The target is a DJ-1/PfpI domain-containing protein from Agaricomycetes, and the sequence shown may represent a single domain. Its binding site combines an exposed β-strand with neighbouring helices and loops. A 66-residue minibinder pairs its first strand with the target's strand and lays a helix alongside.

Target: MSTRKNVLFVFTSVDKNLLGNPSGWYLPEGAHPYYVLSPKHNITFASPKGPNPPVDSVSIDQFKDDDECVKFLGDSVAQKFLAEAKKLSDVNAKDYDAVLYVGGCITPRFPVHKRLEAEQASLNGFF

Starting design: EKFKRYVDAYLIIPPNNPDRNRKYEFRFKDEYDADKDDKLSRKEFRDFVKDKIVKLAKKALDVLDQ

Here is the predicted structure of the unmutated complex.
């Protein structure tokens, strides 16, 4: 058995863009890395606000023909990890071998860059 | 509508790793203006985004498997 590492996925907690419209973490940014990494390594989910980080509903429609994205939305193990996601303030970076940030969708009219940069600064504070 | 996408996924290696502070930032910078003048089909855009994200995850896998 190869050595299993501990990988932390940090999902954005942002649920609205700057105009107040629904937003959230981008579906393929969570789904595809999960299925690449989870066969070999231990995956833990977290978000700045903790449980139930909001998925970007637009990305669900955009990727409805992406088999892994559809699978992820019905994967009871992955969905339980989201429902029980750790609050980022309760997470110690020293417990993990790697961190993957699952961010939101960015458009030129509704930039989420400022919020992603703020969350990135919080992640940089682990170091 | 015009869609510019950033795949803003970071691989951050915590302090207990010799490669500490090597940040693997992968941004999907090939922005394509699909607003009203779509030059990529919905399938082509989806496949392009998926390819970039899977490549990022495989880089993470390679680092972890050393």
């Amino acid at each position: 058995m190869s050595t299993r590492k501990n990988v932390l996925f940090v999902f954005t907690s942002v649920d609205k863009n700057l105009l107040g419209n629904p937003s959230g973490w981008y579906l393929p940014e969570g789904a595809h890395p999960y299925y690449v990494l989870s066969p070999k390594h231990n995956i833990t989910f977290a978000s700045p606000k903790g449980p139930n980080p909001p998925v970007d509903s637009v990305s669900i429609d955009q990727f409805k023909d992406d088999d892994e994205c559809v699978k992820f939305l019905g994967d009871s193990v992955a969905q339980k990890f989201l429902a029980e996601a750790k609050k980022l303030s309760d997470v110690n970076a020293k417990d993990y071998d790697a961190v993957l940030y699952v961010g939101g969708c960015i458009t030129p009219r509704f930039p989420v860059h400022k919020r992603l940069e703020a969350e990135q600064a919080s992640l940089n504070g682990f170091f | 509508e015009k869609f510019k996408r950033y795949v803003d996924a970071y691989l951050i290696i915590p302090p207990n790793n010799p490669d500490r502070n090597r940040k693997y930032e992968f941004r999907f910078k090939d922005e394509y203006d699909a607003d009203k003048d779509d030059k990529l089909s919905r399938k082509e855009f989806r496949d392009f985004v998926k390819d970039k994200i899977v490549k990022l995850a495989k880089k993470a896998l390679d680092v972890l498997d050393q």

All structures and outcomes described here come from computational prediction of the interface, not from measurement. Each mutant is built on and compared with the working design, the best so far, and every mutation is in the binder.

## Mutant 1: R20A

R20A leaves predicted affinity essentially unchanged. Neither side chain at this loop position holds a steady target contact. The pose shifts, and binder Y6 and Y10 lose contacts with target H113 and Q120, at no evident net cost.

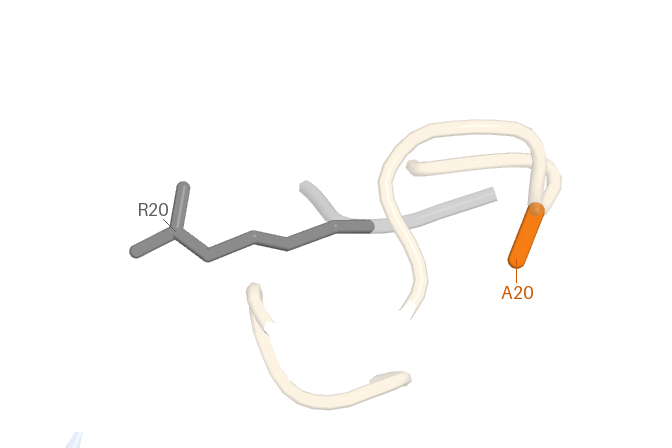
R20A, with the old binder laid onto the new pose, shows the old side chain in gray and the new in orange; target residues, blue in the close-ups, are too distant to appear. In every panel, a dashed line is a polar contact in that particular model; the text goes by what most predictions agree on, which may be fewer bonds.

## Mutant 2: A9L

With A9L, predicted affinity holds steady. Alanine on the binder strand only grazes the target, whereas leucine reaches target E29 and L100. The added packing brings no clear benefit, and alanine stays.

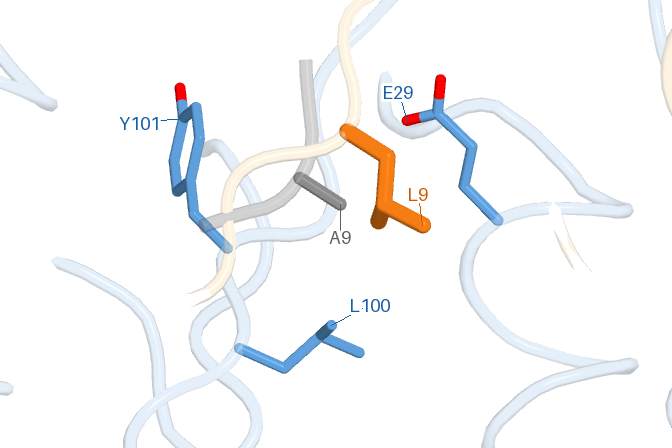
A9L beside target E29, L100 and Y101.

## Mutant 3: D8E/V54E/A60Y

Predicted affinity falls sharply for D8E/V54E/A60Y, and no reliable pose emerges. Originally, binder D8 lies near target E29, helix residue V54 rests against target H32, and A60 brushes target L37. Added charge or bulk may disturb the fit, but the three effects cannot be separated.

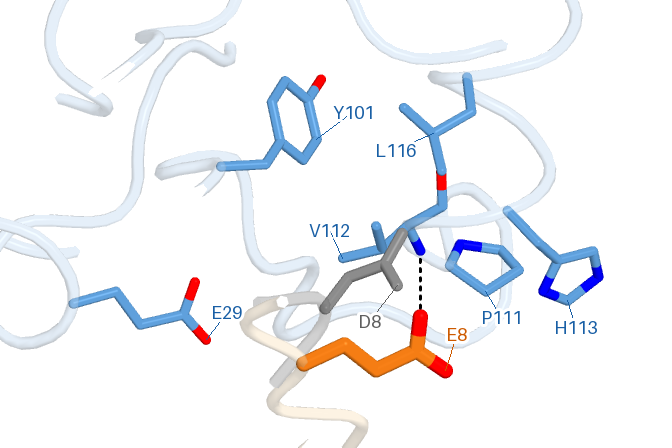
D8E with target E29, Y101 and H113 among its neighbours.

## Mutant 4: L61Y

L61Y decreases predicted affinity. Leucine on the binder helix packs against target V36, L37 and K40. Tyrosine adds a hydrogen bond to K40 but gives up V36, while binder D65 loses its bond to target H41. A branched aliphatic side chain seems to fit this largely nonpolar patch better.

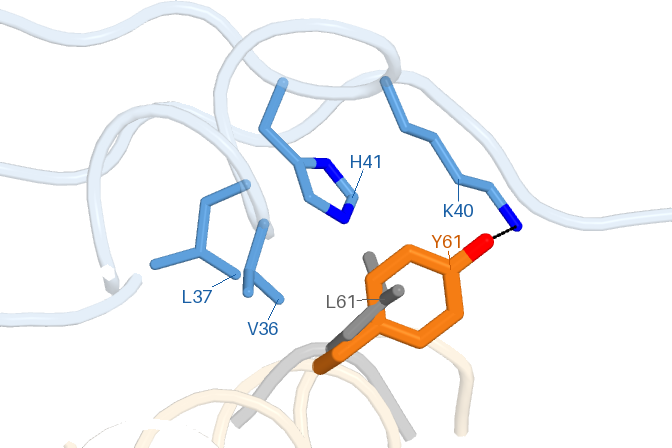
L61Y near target V36, L37, K40 and H41.

## Mutant 5: R42T

R42T makes little difference to predicted affinity. Arginine on the binder helix forms a salt bridge and a hydrogen bond with target D61, while threonine merely skims target Q62. Relief of repulsion from target K64, or new backbone bonds from binder D8, may offset the loss.

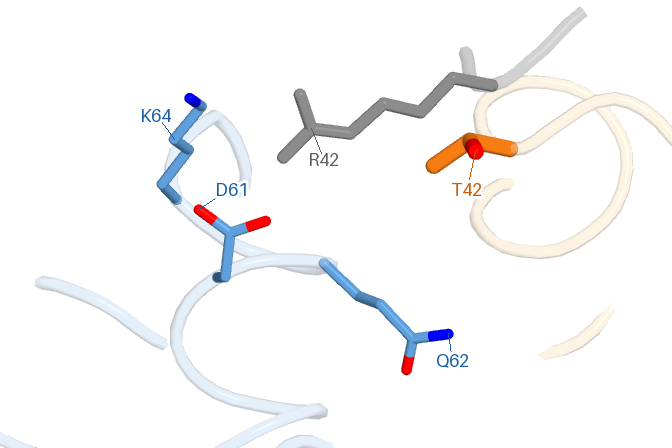
R42T with target D61, Q62 and K64.

## Mutant 6: Y6Q/L11V/A57L

For Y6Q/L11V/A57L, predicted affinity decreases steeply, and the complex cannot be modelled confidently. All three original residues pack against the target: strand residues Y6 on target I106 and H113 and L11 on target A98, and helix residue A57 on target P33 and V36. No single mutation can be blamed.

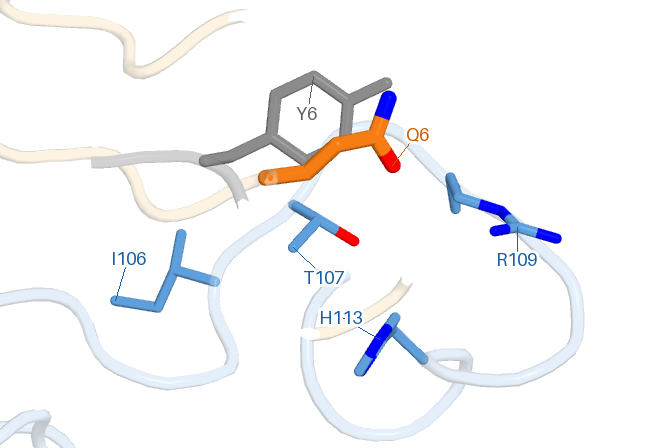
Y6Q with target I106, T107, R109 and H113.

## Mutant 7: V7A/L11I/K23I

Predicted affinity stays level with V7A/L11I/K23I. On the binder strand, position 7 moves its contact from target E29 to Y26, and position 11 from target A98 to L100. Loop position 23 loses only a glancing contact. The strand appears to trade one set of packing partners for another.

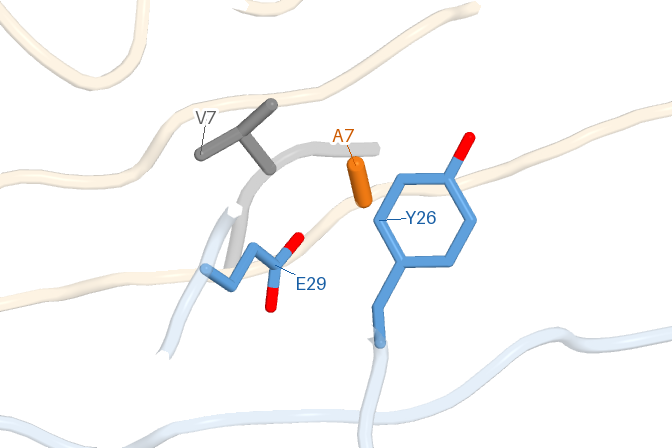
V7A next to target Y26 and E29.

## Mutant 8: R20L/A57G/L64G

R20L/A57G/L64G brings a large fall in predicted affinity, with no dependable pose. Binder R20 has no steady partner, but A57 packs against target P33 and V36, and L64 against target K5 and H41. The glycines remove packing surface and may loosen the helix, though neither is tested alone.

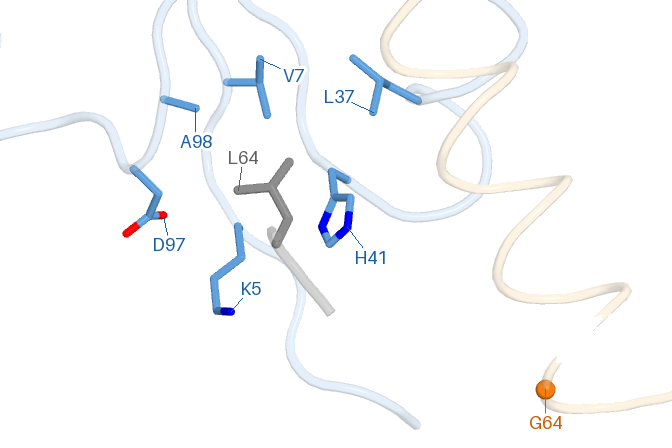
L64G, laid onto the earlier design's pose, with target residues including K5, L37 and H41.

## Mutant 9: Y6R

Y6R has no appreciable effect on predicted affinity. Tyrosine packs against target I106 and H113, whereas arginine finds no lasting partner. That packing seems replaceable, perhaps because binder I13 and R46 gain contacts with target A98 and Q62.

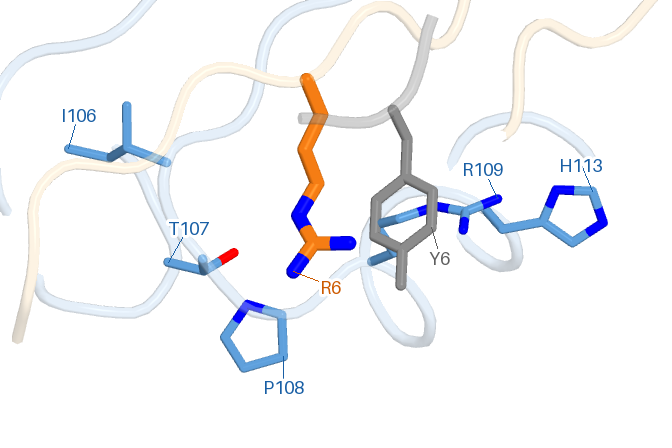
Y6R with nearby target residues, including I106, R109 and H113.

## Mutant 10: I53L

Predicted affinity rises with I53L, which becomes the working design. Both isomers pack from the binder helix against target P28, E29 and P33. Leucine branches farther from the backbone and suits helices better, which may improve the fit. Binder D8 and A9 also gain contacts with target E29, although binder Y10 loses target Q120.

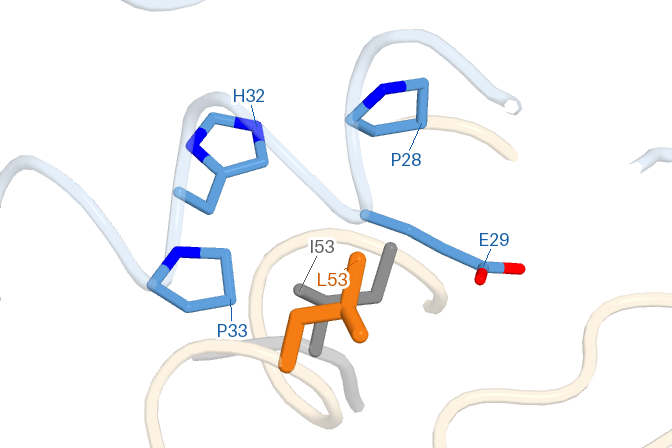
I53L against target P28, E29, H32 and P33.

## Mutant 11: A57Y

A57Y causes predicted affinity to fall steeply and leaves the pose unresolved. Alanine sits against target P33, V36 and L37, where an aromatic ring probably has no room. The earlier leucine and glycine mutants, though confounded by other mutations, also fit a preference for alanine.

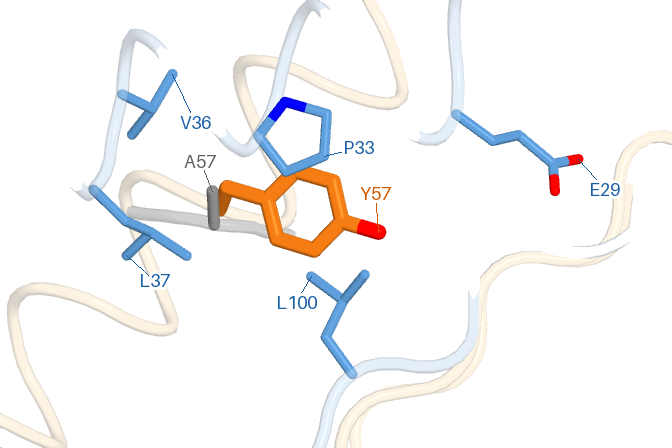
A57Y amid target E29, P33, V36, L37 and L100.

## Mutant 12: Y6F

Predicted affinity decreases with Y6F. Tyrosine now packs against target I106 and V112, and phenylalanine keeps only I106. Binder K4, V7 and A9 also lose contacts. Since arginine is tolerated in the earlier background, a poorer seating of the strand is a likelier cause than a need for the hydroxyl.

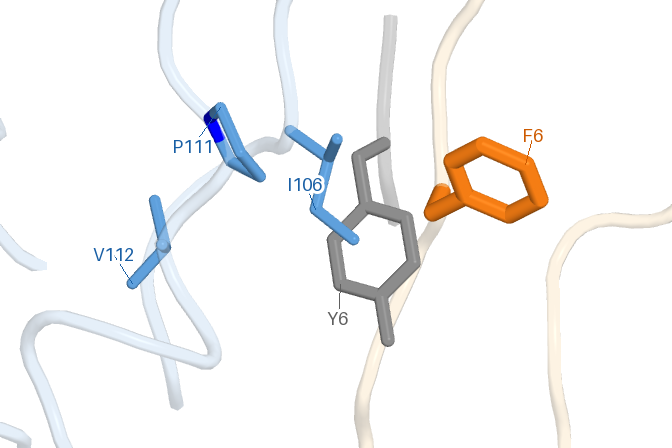
Y6F with target I106, P111 and V112.

## Mutant 13: R46F

Under R46F, predicted affinity falls. Phenylalanine on the binder helix keeps arginine's packing against target F63 and adds Q62, but binder L11 loses target L100. The acidic surroundings, including target D65, may favor a positive charge over a ring.

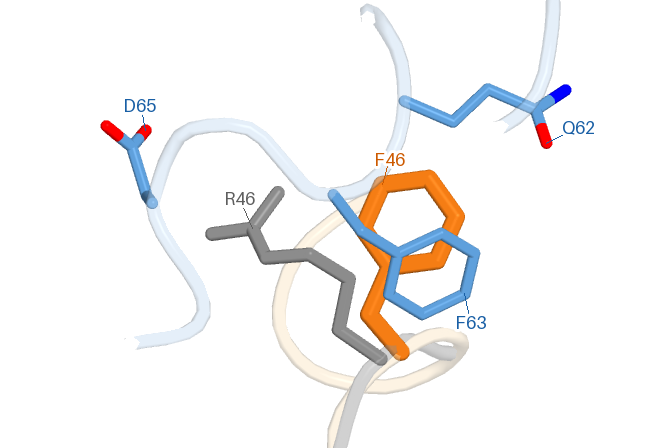
R46F near target Q62, F63 and D65.

## Mutant 14: Y6K

Y6K increases predicted affinity and is carried forward. Lysine abandons tyrosine's packing against target I106 and V112 and only brushes target E29. The pose shifts, with binder R5 forming a salt bridge to target D56 and binder F3 meeting target Q62. The gain may come from this repositioning, since lysine's own contacts do not explain it.

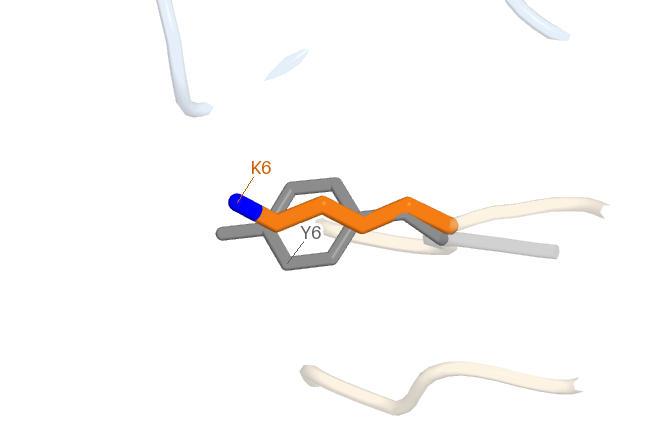
Y6K, with the old binder laid onto the new pose and no target residue close enough to draw.

## Mutant 15: F3Y/Y10F/K50M

With F3Y/Y10F/K50M, predicted affinity falls heavily, and no convincing complex forms. Beforehand, binder loop residue F3 contacts target Q62, strand residue Y10 pairs with target Y101, and helix residue K50 lies against target H32. Moving a hydroxyl between positions and removing a charge are modest changes, and the contacts do not identify the cause.

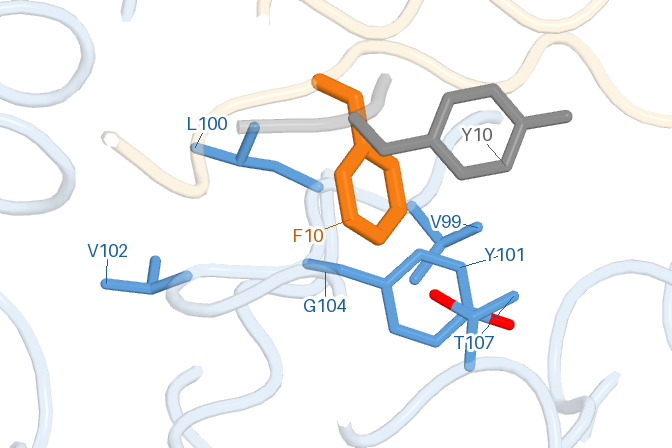
Y10F, laid onto the earlier design's pose, with target residues including V99, Y101 and T107.

## Mutant 16: R5F/P14K/V54I

Predicted affinity increases for R5F/P14K/V54I, and all three mutations enter the working design. Binder P14 packs against target L116 and E117, whereas K14 hydrogen-bonds to the backbone of target A93, Y96 and D97. Unlike proline, lysine has a backbone NH, which may help extend the strand pairing. Binder I54 adds target H32 to valine's contact with V36, while binder F5 forfeits the salt bridge to target D56. Their individual contributions remain unknown.

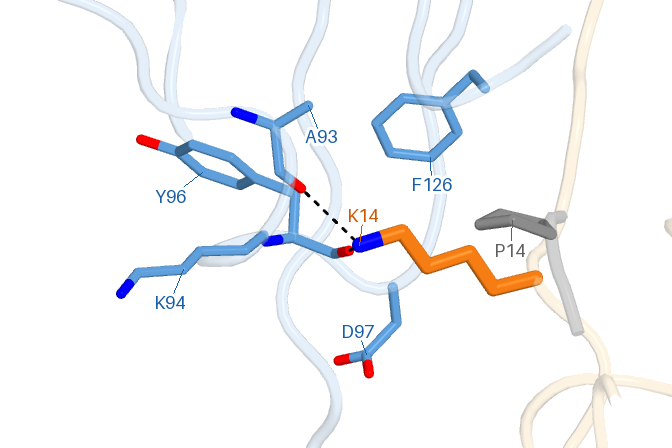
P14K, with the old binder laid onto the new pose, beside target A93, K94, Y96, D97 and F126.

## Mutant 17: K2L/Y10V/V49I

K2L/Y10V/V49I produces a large decrease in predicted affinity. Binder position 2 stays out of steady contact, and helix position 49 retains target P28 and F63. Valine at strand position 10 keeps the backbone bond to target Y101 but loses the ring's packing, and binder K50 loses its salt bridge to target D67. These losses plausibly contribute, but no mutation is isolated.

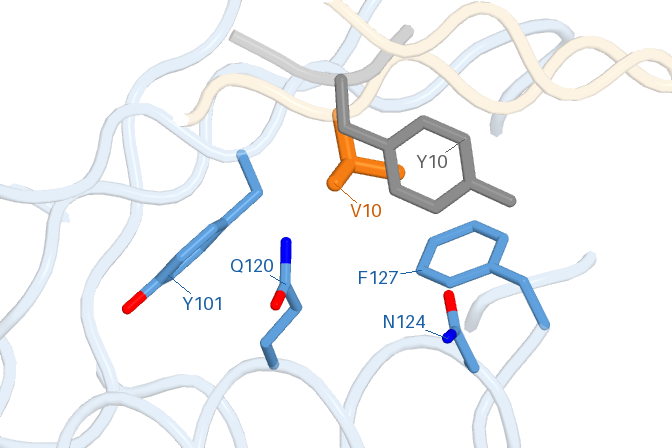
Y10V with target Y101, Q120, N124 and F127.

## The resulting design

The best design overall carries R5F/Y6K/P14K/I53L/V54I. Its interface is modelled with confidence, and its predicted affinity is far above that of the starting design.

Final design: EKFKFKVDAYLIIKPNNPDRNRKYEFRFKDEYDADKDDKLSRKEFRDFVKDKLIKLAKKALDVLDQ

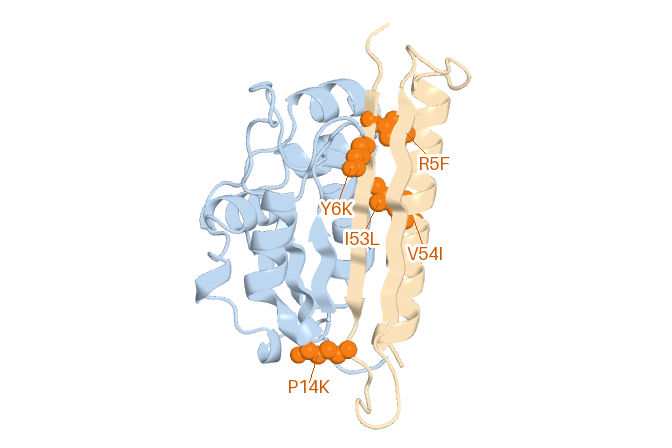
The final complex, with the target in pale blue, the binder in pale orange and side chains that differ from the start as orange spheres.

## What the target wants

The predictions favor a binder strand whose Y10, I12 and K14 pair through their backbones with target Y101, V99 and D97. Binder L11, I12 and I13 add aliphatic packing against target A98 to L100. Tyrosine at position 10 and lysine at 14 are sensible choices, although evidence for both comes from combined mutations. At position 6, lysine fares best, apparently through the pose it permits.

Along the binder helix, the predictions favor aliphatic side chains matched to the available space: V49 against target P28 and F63, L53 against target P28 and E29, I54 against target H32 and V36, a small A57 against target P33 and V36, and L61 and L64 toward target L37 and H41. Charged residues border this surface, with binder R46, K50 and D65 forming salt bridges to target D65, D67 and K40, respectively.

The modelled results argue against aromatic replacements at binder positions 46, 57 and 61, above all at 57, and against phenylalanine at 6. Glycine in the helix and an acidic residue at 54 are also suspect, though each is tested only alongside other mutations.